A binder for this site has to cover a greasy patch while getting along with the charges scattered around it. The target is an N-acetylglutamate synthase-like GNAT family acetyltransferase from Kaistia, and its mostly helical surface mixes small and hydrophobic side chains with glutamate, lysine and arginine.

The target sequence: MEIEFSDFDHYARTVAAYYGLSGIAIRNATKADFPRLAEMQVGALCATGRDIYGAGKIKRYVERHLRQTLHLCSLPTFFVATKGNEVIGSGGWSRIPTAQGRELPCAVCFYVDPRFARRGVGRSLLAITETSARKSRVGILSAFAPLHGADLFRSSGYSASDILPLDLGDDYSMDLLVMRKRLTA

The starting design, a 65-residue minibinder: MESLDDYIKEYNLSKEEKAIYYEAFALLYMVLAYENKKSGKDADKYDKKKDKYAKKAYEYKKKAQ

Folding the sequences together gives this model.
Amino acid sequence: MEIEFSDFDHYARTVAAYYGLSGIAIRNATKADFPRLAEMQVGALCATGRDIYGAGKIKRYVERHLRQTLHLCSLPTFFVATKGNEVIGSGGWSRIPTAQGRELPCAVCFYVDPRFARRGVGRSLLAITETSARKSRVGILSAFAPLHGADLFRSSGYSASDILPLDLGDDYSMDLLVMRKRLTA
Amino acid sequence: MESLDDYIKEYNLSKEEKAIYYEAFALLYMVLAYENKKSGKDADKYDKKKDKYAKKAYEYKKKAQ
């Protein structure tokens, strides 16, 4: 089951109002969003990840991340938050291949413009993402969160279970926190 | 929109860190230019931004040595 566009716009405004987001809209991402989204995501990564990972690992993560973001913009399960014409947040879910060849439903690419941090944008995006996943009958939603981004998931009821060293090539690796939440019907 | 510099200017970044982040910014605009060229769209503004940040990265890399 998928959220229809008109129903989604109303739902997204309701969630934003619940979290006190004035002047901010949440909608499905489109490919036209990719340039502004990519700029916001790279800026947010550089601003918020440097103290934990260092600039070198963040640069390599950016290299890997941009291709994933472009793909996600075409999916009905990926969302953006906007203020006026400016993208200020992103997040959604997708089925991610595992090493065993199966696909795991995962929260993906959650980023908030640092200027709008701690104002409920991330939580609103995650709430909408979970509703979309529940409508697709996802029972457990996983996240592979950079350590600097784990607080969103933890405060939203996700439990950490493991650390996954993401290979970035050339002997670089970046620890991601493996987190999970059972979605209630 | 604000420049990507605005996202990092408040931090006390070393010259080496600035070089690395400016490389990431140049990569971003290289990807955006490539996607526009692949779609038959004008990429000139993104190529200019790529060149700007590649130059900044090079300059800070030299300063860090």

Every structure and outcome here is a computer prediction, not a laboratory measurement. The binder lays its second helix across the site, with help from its first helix and the loop between them. Each candidate is built on the running best, initially the starting design, and compared with it.

The first candidate swaps the binder's Leu27→Pro. By the model's reckoning, it is a far weaker binder than the running best. Leu27 sits in the second helix against the target's Glu63, and with proline there, the binder cannot be placed reliably. Proline lacks the backbone NH that a helix uses for hydrogen bonding, so it probably distorts the main binding helix.

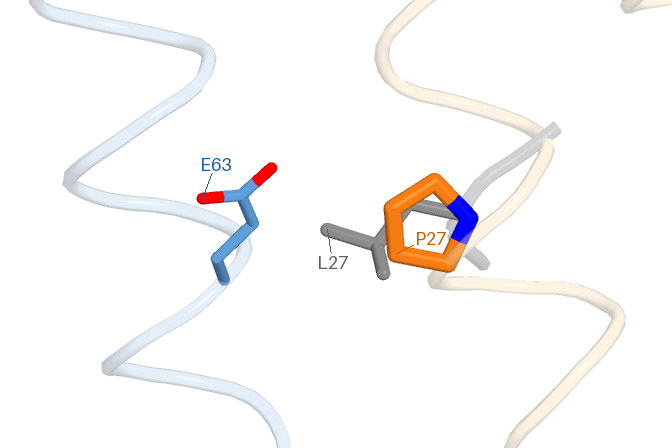
Leu27→Pro near the target's Glu63, with the old side chain in gray, the new one in orange and target residues in blue. Dashes in these pictures mark polar contacts in a single prediction; a bond that most other predictions lack is treated as absent in the text.

Next comes Tyr21→Met, in the same helix. From the prediction, it seems that this variant binds much less strongly than the running best. Tyr21 lies against the target's Cys46, Arg50, Ala55 and Ile58 and hydrogen bonds to the backbone of Cys46. Methionine loses Ile58 and the hydrogen bond, suggesting that a flexible chain is a poor substitute for a broad ring with a polar tip.

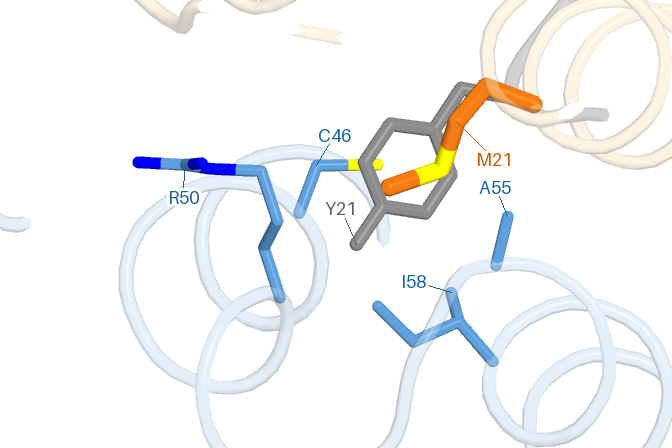
Tyr21→Met among the target's Cys46, Arg50, Ala55 and Ile58.

In the Leu28→Met variant, the predicted bond with the target is far weaker than in the running best. The binder's Leu28 nestles among the target's Ala38, Glu39, Val42 and Leu66, whereas the methionine version finds no dependable position on the target. Both side chains are hydrophobic and similar in size, so leucine's branched shape may be what matters.

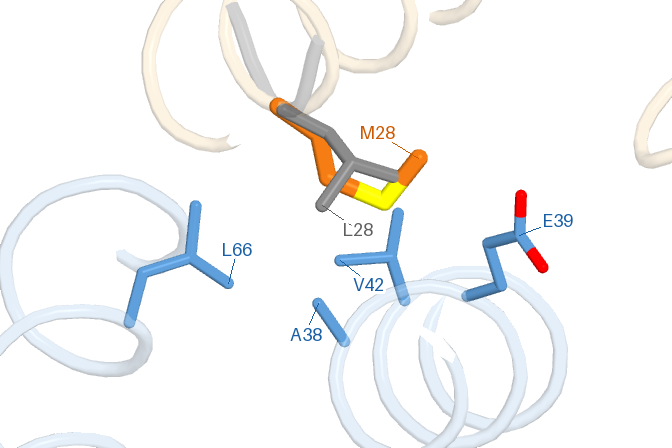
Leu28→Met with the target's Ala38, Glu39, Val42 and Leu66.

The Leu32→Pro variant is expected to lose a great deal of affinity. Leu32, a turn further along the binding helix, covers the target's Phe34 and Pro35, and the model has no trustworthy complex once it is replaced. Proline likely both uncovers that hydrophobic spot and disturbs the helix.

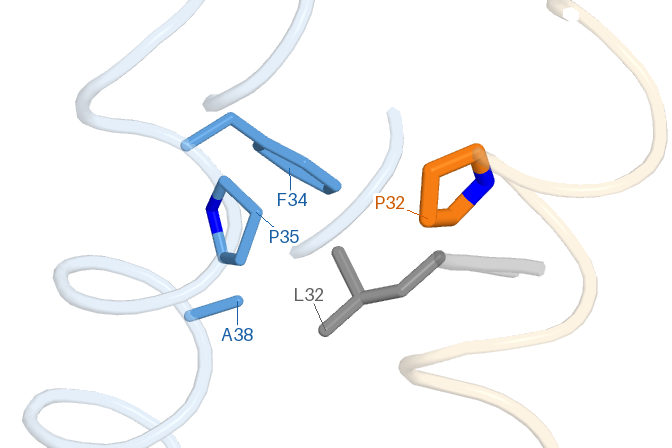
Leu32→Pro beside the target's Phe34, Pro35 and Ala38.

Ala24→Val, applied to the binder's second helix, yields a tighter binder in the prediction. Alanine meets only the target's Lys59, while valine also reaches Val62. Its extra methyl groups plausibly fill spare room against a nonpolar neighbor. Further along, the binder's Glu35 gains a salt bridge with the target's Arg67. This candidate becomes the running best.

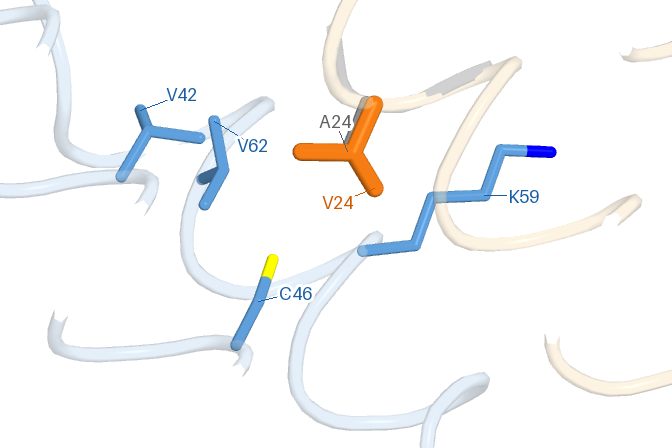
Ala24→Val among the target's Val42, Cys46, Lys59 and Val62.

The following candidate carries Val31→Ile, also in the second helix. The model rates it a weaker binder than the running best. Val31 rests against the target's Leu66, but isoleucine only grazes it, and the binder's Leu28 loses its own contact with Leu66. A salt bridge gained between the binder's Lys49 and the target's Glu39 evidently does not compensate. The added bulk may nudge the helix away instead of filling a gap.

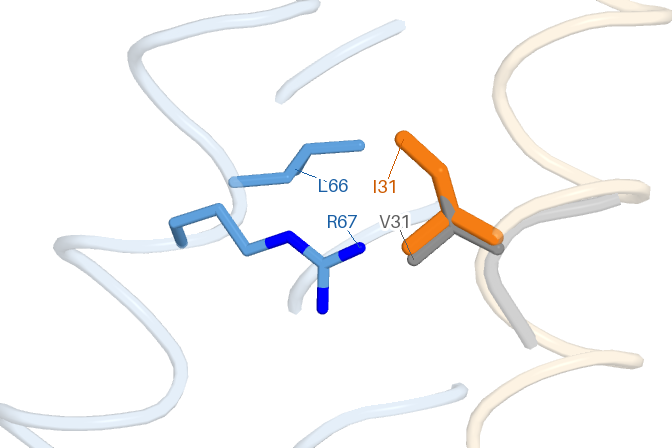
Val31→Ile next to the target's Leu66 and Arg67.

Leu4→Lys, in the binder's first helix, arrives together with Tyr29→Leu in the second. The computed result is that this variant binds far less strongly than the running best. Both original residues lean on the target's Glu39, with Tyr29 also hydrogen bonding to it, and the variant has no reliable binding geometry. Lysine might seem a natural partner for glutamate, while leucine cannot supply the hydrogen bond, but the effects of the two swaps cannot be separated.

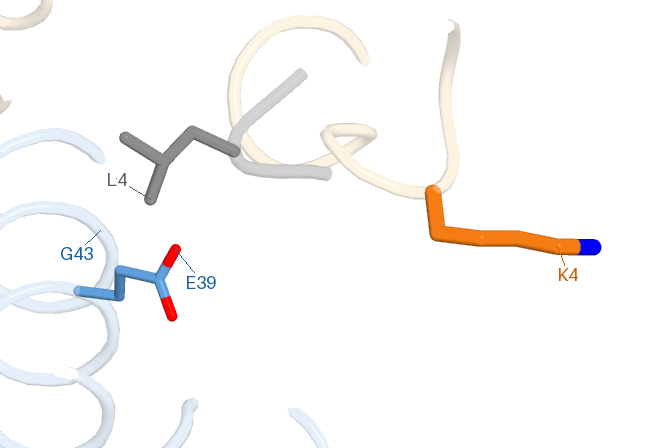
Leu4→Lys near the target's Glu39 and Gly43, with the variant laid onto the earlier design's pose.

With Glu17→Val in the second helix and Tyr46→Ile in the third, the modelled bond with the target is much weaker than in the running best. The binder's Glu17 only brushes the target's Ala55, and its Tyr46 only brushes the target's Pro35, yet the variant cannot be placed with confidence. Such light contacts do not explain the loss. Either swap could be unsettling the binder's own fold.

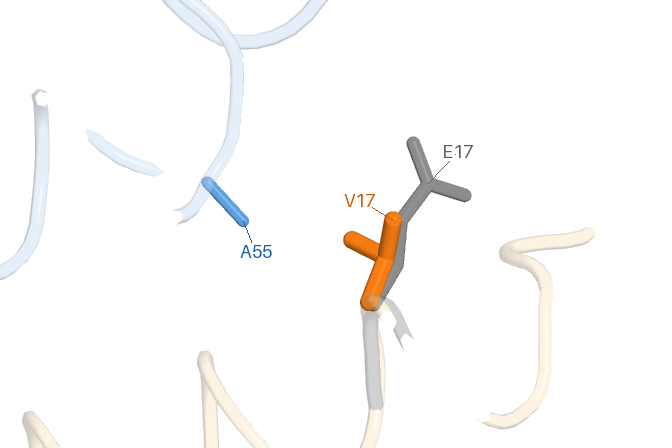
Glu17→Val near the target's Ala55, with the variant laid onto the earlier design's pose.

The Leu28→Tyr variant is predicted to lose affinity heavily. The leucine's contacts with the target's Ala38, Glu39, Val42 and Leu66 again give way to an uncertain complex. Tyrosine may be too large and polar for the space, and together with the methionine result, it suggests a spot that is particular about shape.

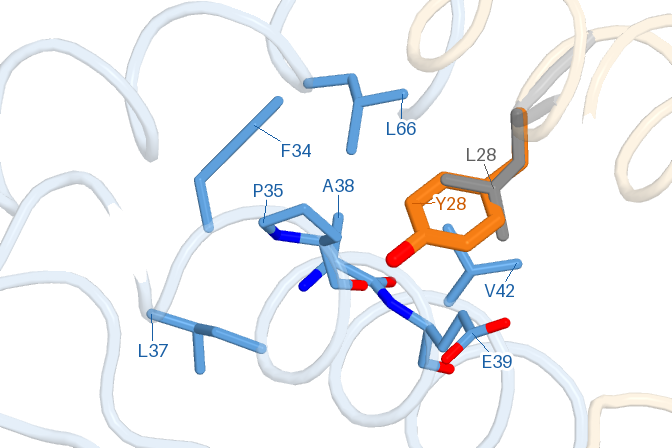
Leu28→Tyr, laid onto the earlier design's pose, with the target's Phe34, Pro35, Leu37, Ala38, Glu39, Val42 and Leu66.

Tyr11→Ala and Leu13→Val, applied together to the loop after the binder's first helix, yield a tighter predicted binder. Tyr11 lies against the target's Ala47 and Leu13 against Arg50, whereas their smaller replacements only skim Arg50. The binder's Tyr7 takes over the Ala47 contact and makes a backbone hydrogen bond to Arg50, and its Glu17 settles against Ala55. Meanwhile Tyr7 leaves the target's Asp113, and the binder's Leu4 leaves Glu39. A trimmer loop may let the first helix sit better, though neither swap can be credited alone. Both join Val24 in the new running best.

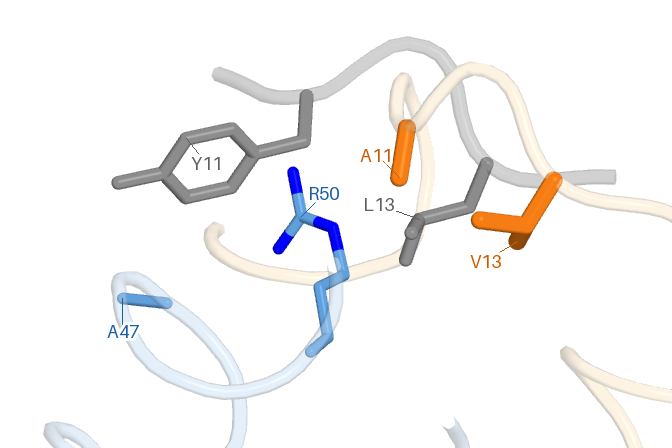
Tyr11→Ala and Leu13→Val beside the target's Ala47 and Arg50.

Another candidate combines Tyr21→Phe with Val31→Ile. By the model's reckoning, it is a much weaker binder than the running best. Phenylalanine keeps Tyr21's contacts with the target's Cys46, Arg50, Ala55 and Ile58, but cannot make its hydrogen bond, which by now goes to the backbone of Ala55. Isoleucine gives up Val31's contacts with the target's Phe34 and Arg67 and hardly reaches Leu66, and the salt bridge from the binder's Glu35 to Arg67 disappears. Since Val31→Ile is unfavorable alone in an earlier design, the missing hydroxyl cannot be assigned all the blame.

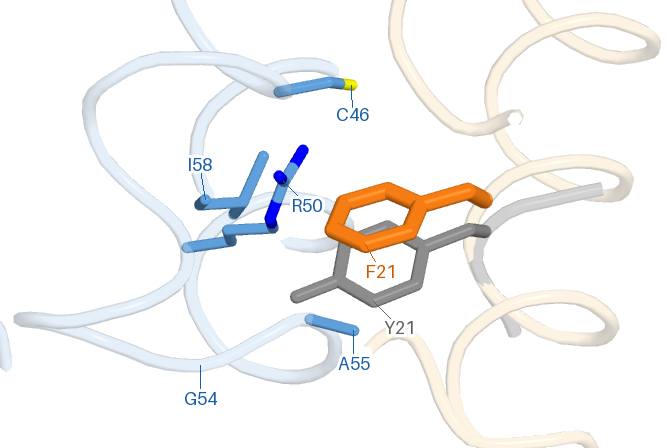
Tyr21→Phe among the target's Cys46, Arg50, Gly54, Ala55 and Ile58.

Then comes Tyr7→Phe, in the binder's first helix. In the model, it seems to bind less strongly than the running best. Tyr7 touches the target's Gly43 and Ala47 and has the backbone hydrogen bond to Arg50. Phenylalanine instead lies against Cys46, Ala47 and Arg50, without that bond. Nearby, the binder's Tyr21 loses both its hydrogen bond and its contact with Ile58, and its Phe25 loses Cys46. Removing the hydroxyl may let the ring shift and displace its neighbors.

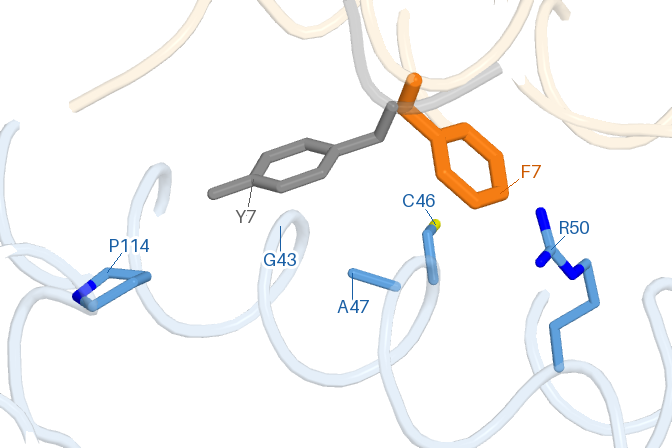
Tyr7→Phe with the target's Gly43, Cys46, Ala47, Arg50 and Pro114.

In the Asn12→Gly variant, the computed bond with the target is weaker than in the running best. Neither residue at this binder loop position keeps in contact with the target, yet the binder's Tyr21 loses its hydrogen bond to the backbone of the target's Ala55. The effect is presumably indirect, perhaps because glycine loosens the loop.

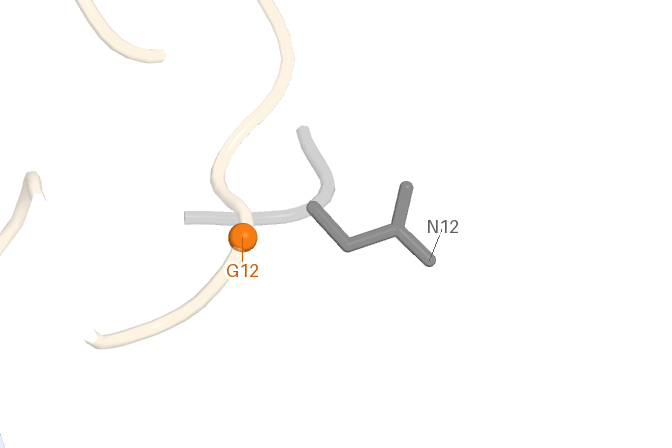
Asn12→Gly, with no target residue close enough to be drawn.

The Tyr46→Phe variant is expected to keep roughly the affinity of the running best. In the binder's third helix, tyrosine just grazes the target's Pro35, while phenylalanine rests more fully against it. The hydroxyl appears dispensable, but the closer contact brings no evident benefit, and the swap is not carried forward.

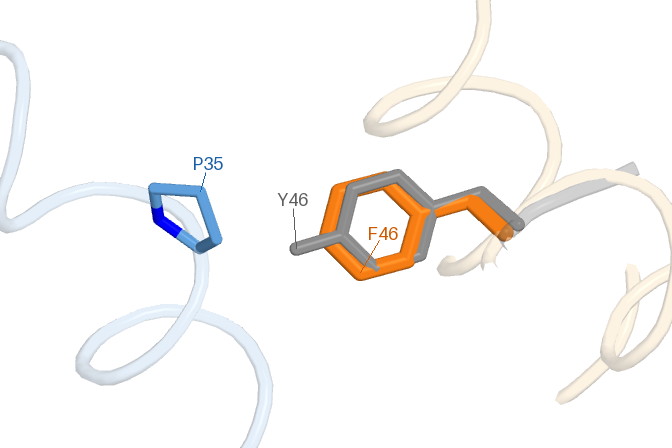
Tyr46→Phe beside the target's Pro35.

Ile20→His, applied to the second helix, yields a far looser binder in the prediction. Ile20 spans the target's Ala55 and Lys59, and histidine keeps only Ala55. The binder's Glu17 and Tyr21 lose their contact and hydrogen bond, respectively, with Ala55, and its Leu27 loses Val62. New contacts from the binder's Ala11 to Arg50 and Leu28 to Leu66 do not make up for this. A polar ring probably suits the hydrocarbon stem of Lys59 less well than isoleucine does.

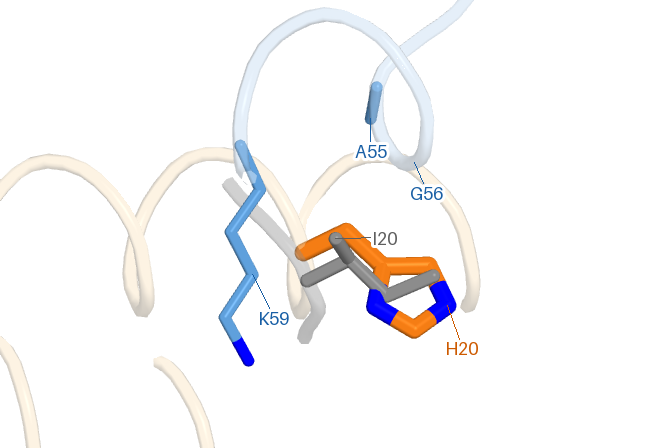
Ile20→His near the target's Ala55, Gly56 and Lys59.

The best design overall therefore carries Tyr11→Ala, Leu13→Val and Ala24→Val. It is predicted to bind far better than the starting design, with a confidently modelled interface.

Its sequence: MESLDDYIKEANVSKEEKAIYYEVFALLYMVLAYENKKSGKDADKYDKKKDKYAKKAYEYKKKAQ

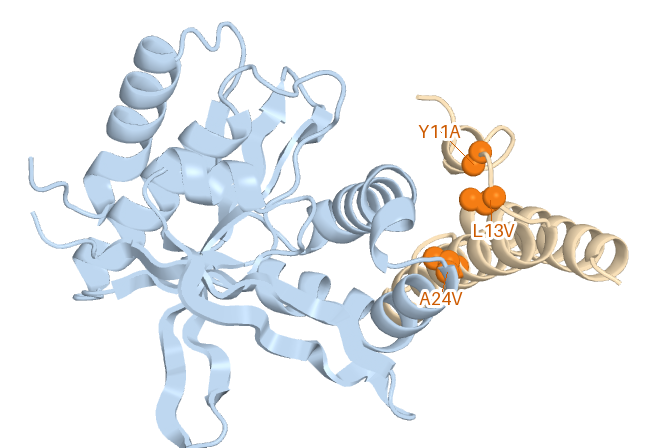
The final complex, with the target in pale blue, the binder in pale orange and the side chains that differ from the start as orange spheres.

For this target, the predictions favor an unbroken helix with a closely fitted hydrophobic face. On the binder, that means isoleucine at 20 against the target's Ala55 and Lys59, valine at 24 reaching Val62, leucine at 28 over Ala38, Glu39 and Val42, and valine at 31 beside Leu66. Leucines at 27 and 32 extend the face, although they are compared only with proline. Tyrosine is favored at binder positions 7 and 21, where packing comes with hydrogen bonds, and the smaller pairing of Ala11 and Val13 is favored in the loop, with Asn12 retained.

Around that core, the modelled binder answers the target's charges with Glu23 to Lys59, Glu35 to Arg67 and Tyr29 to Glu39, though none of these is tested alone. The predictions argue against proline in the binding helix, a polar ring at 20, glycine at 12, and the assumption that similar side chains are interchangeable: methionine at 21 or 28, isoleucine at 31 and phenylalanine at 7 each cost predicted affinity.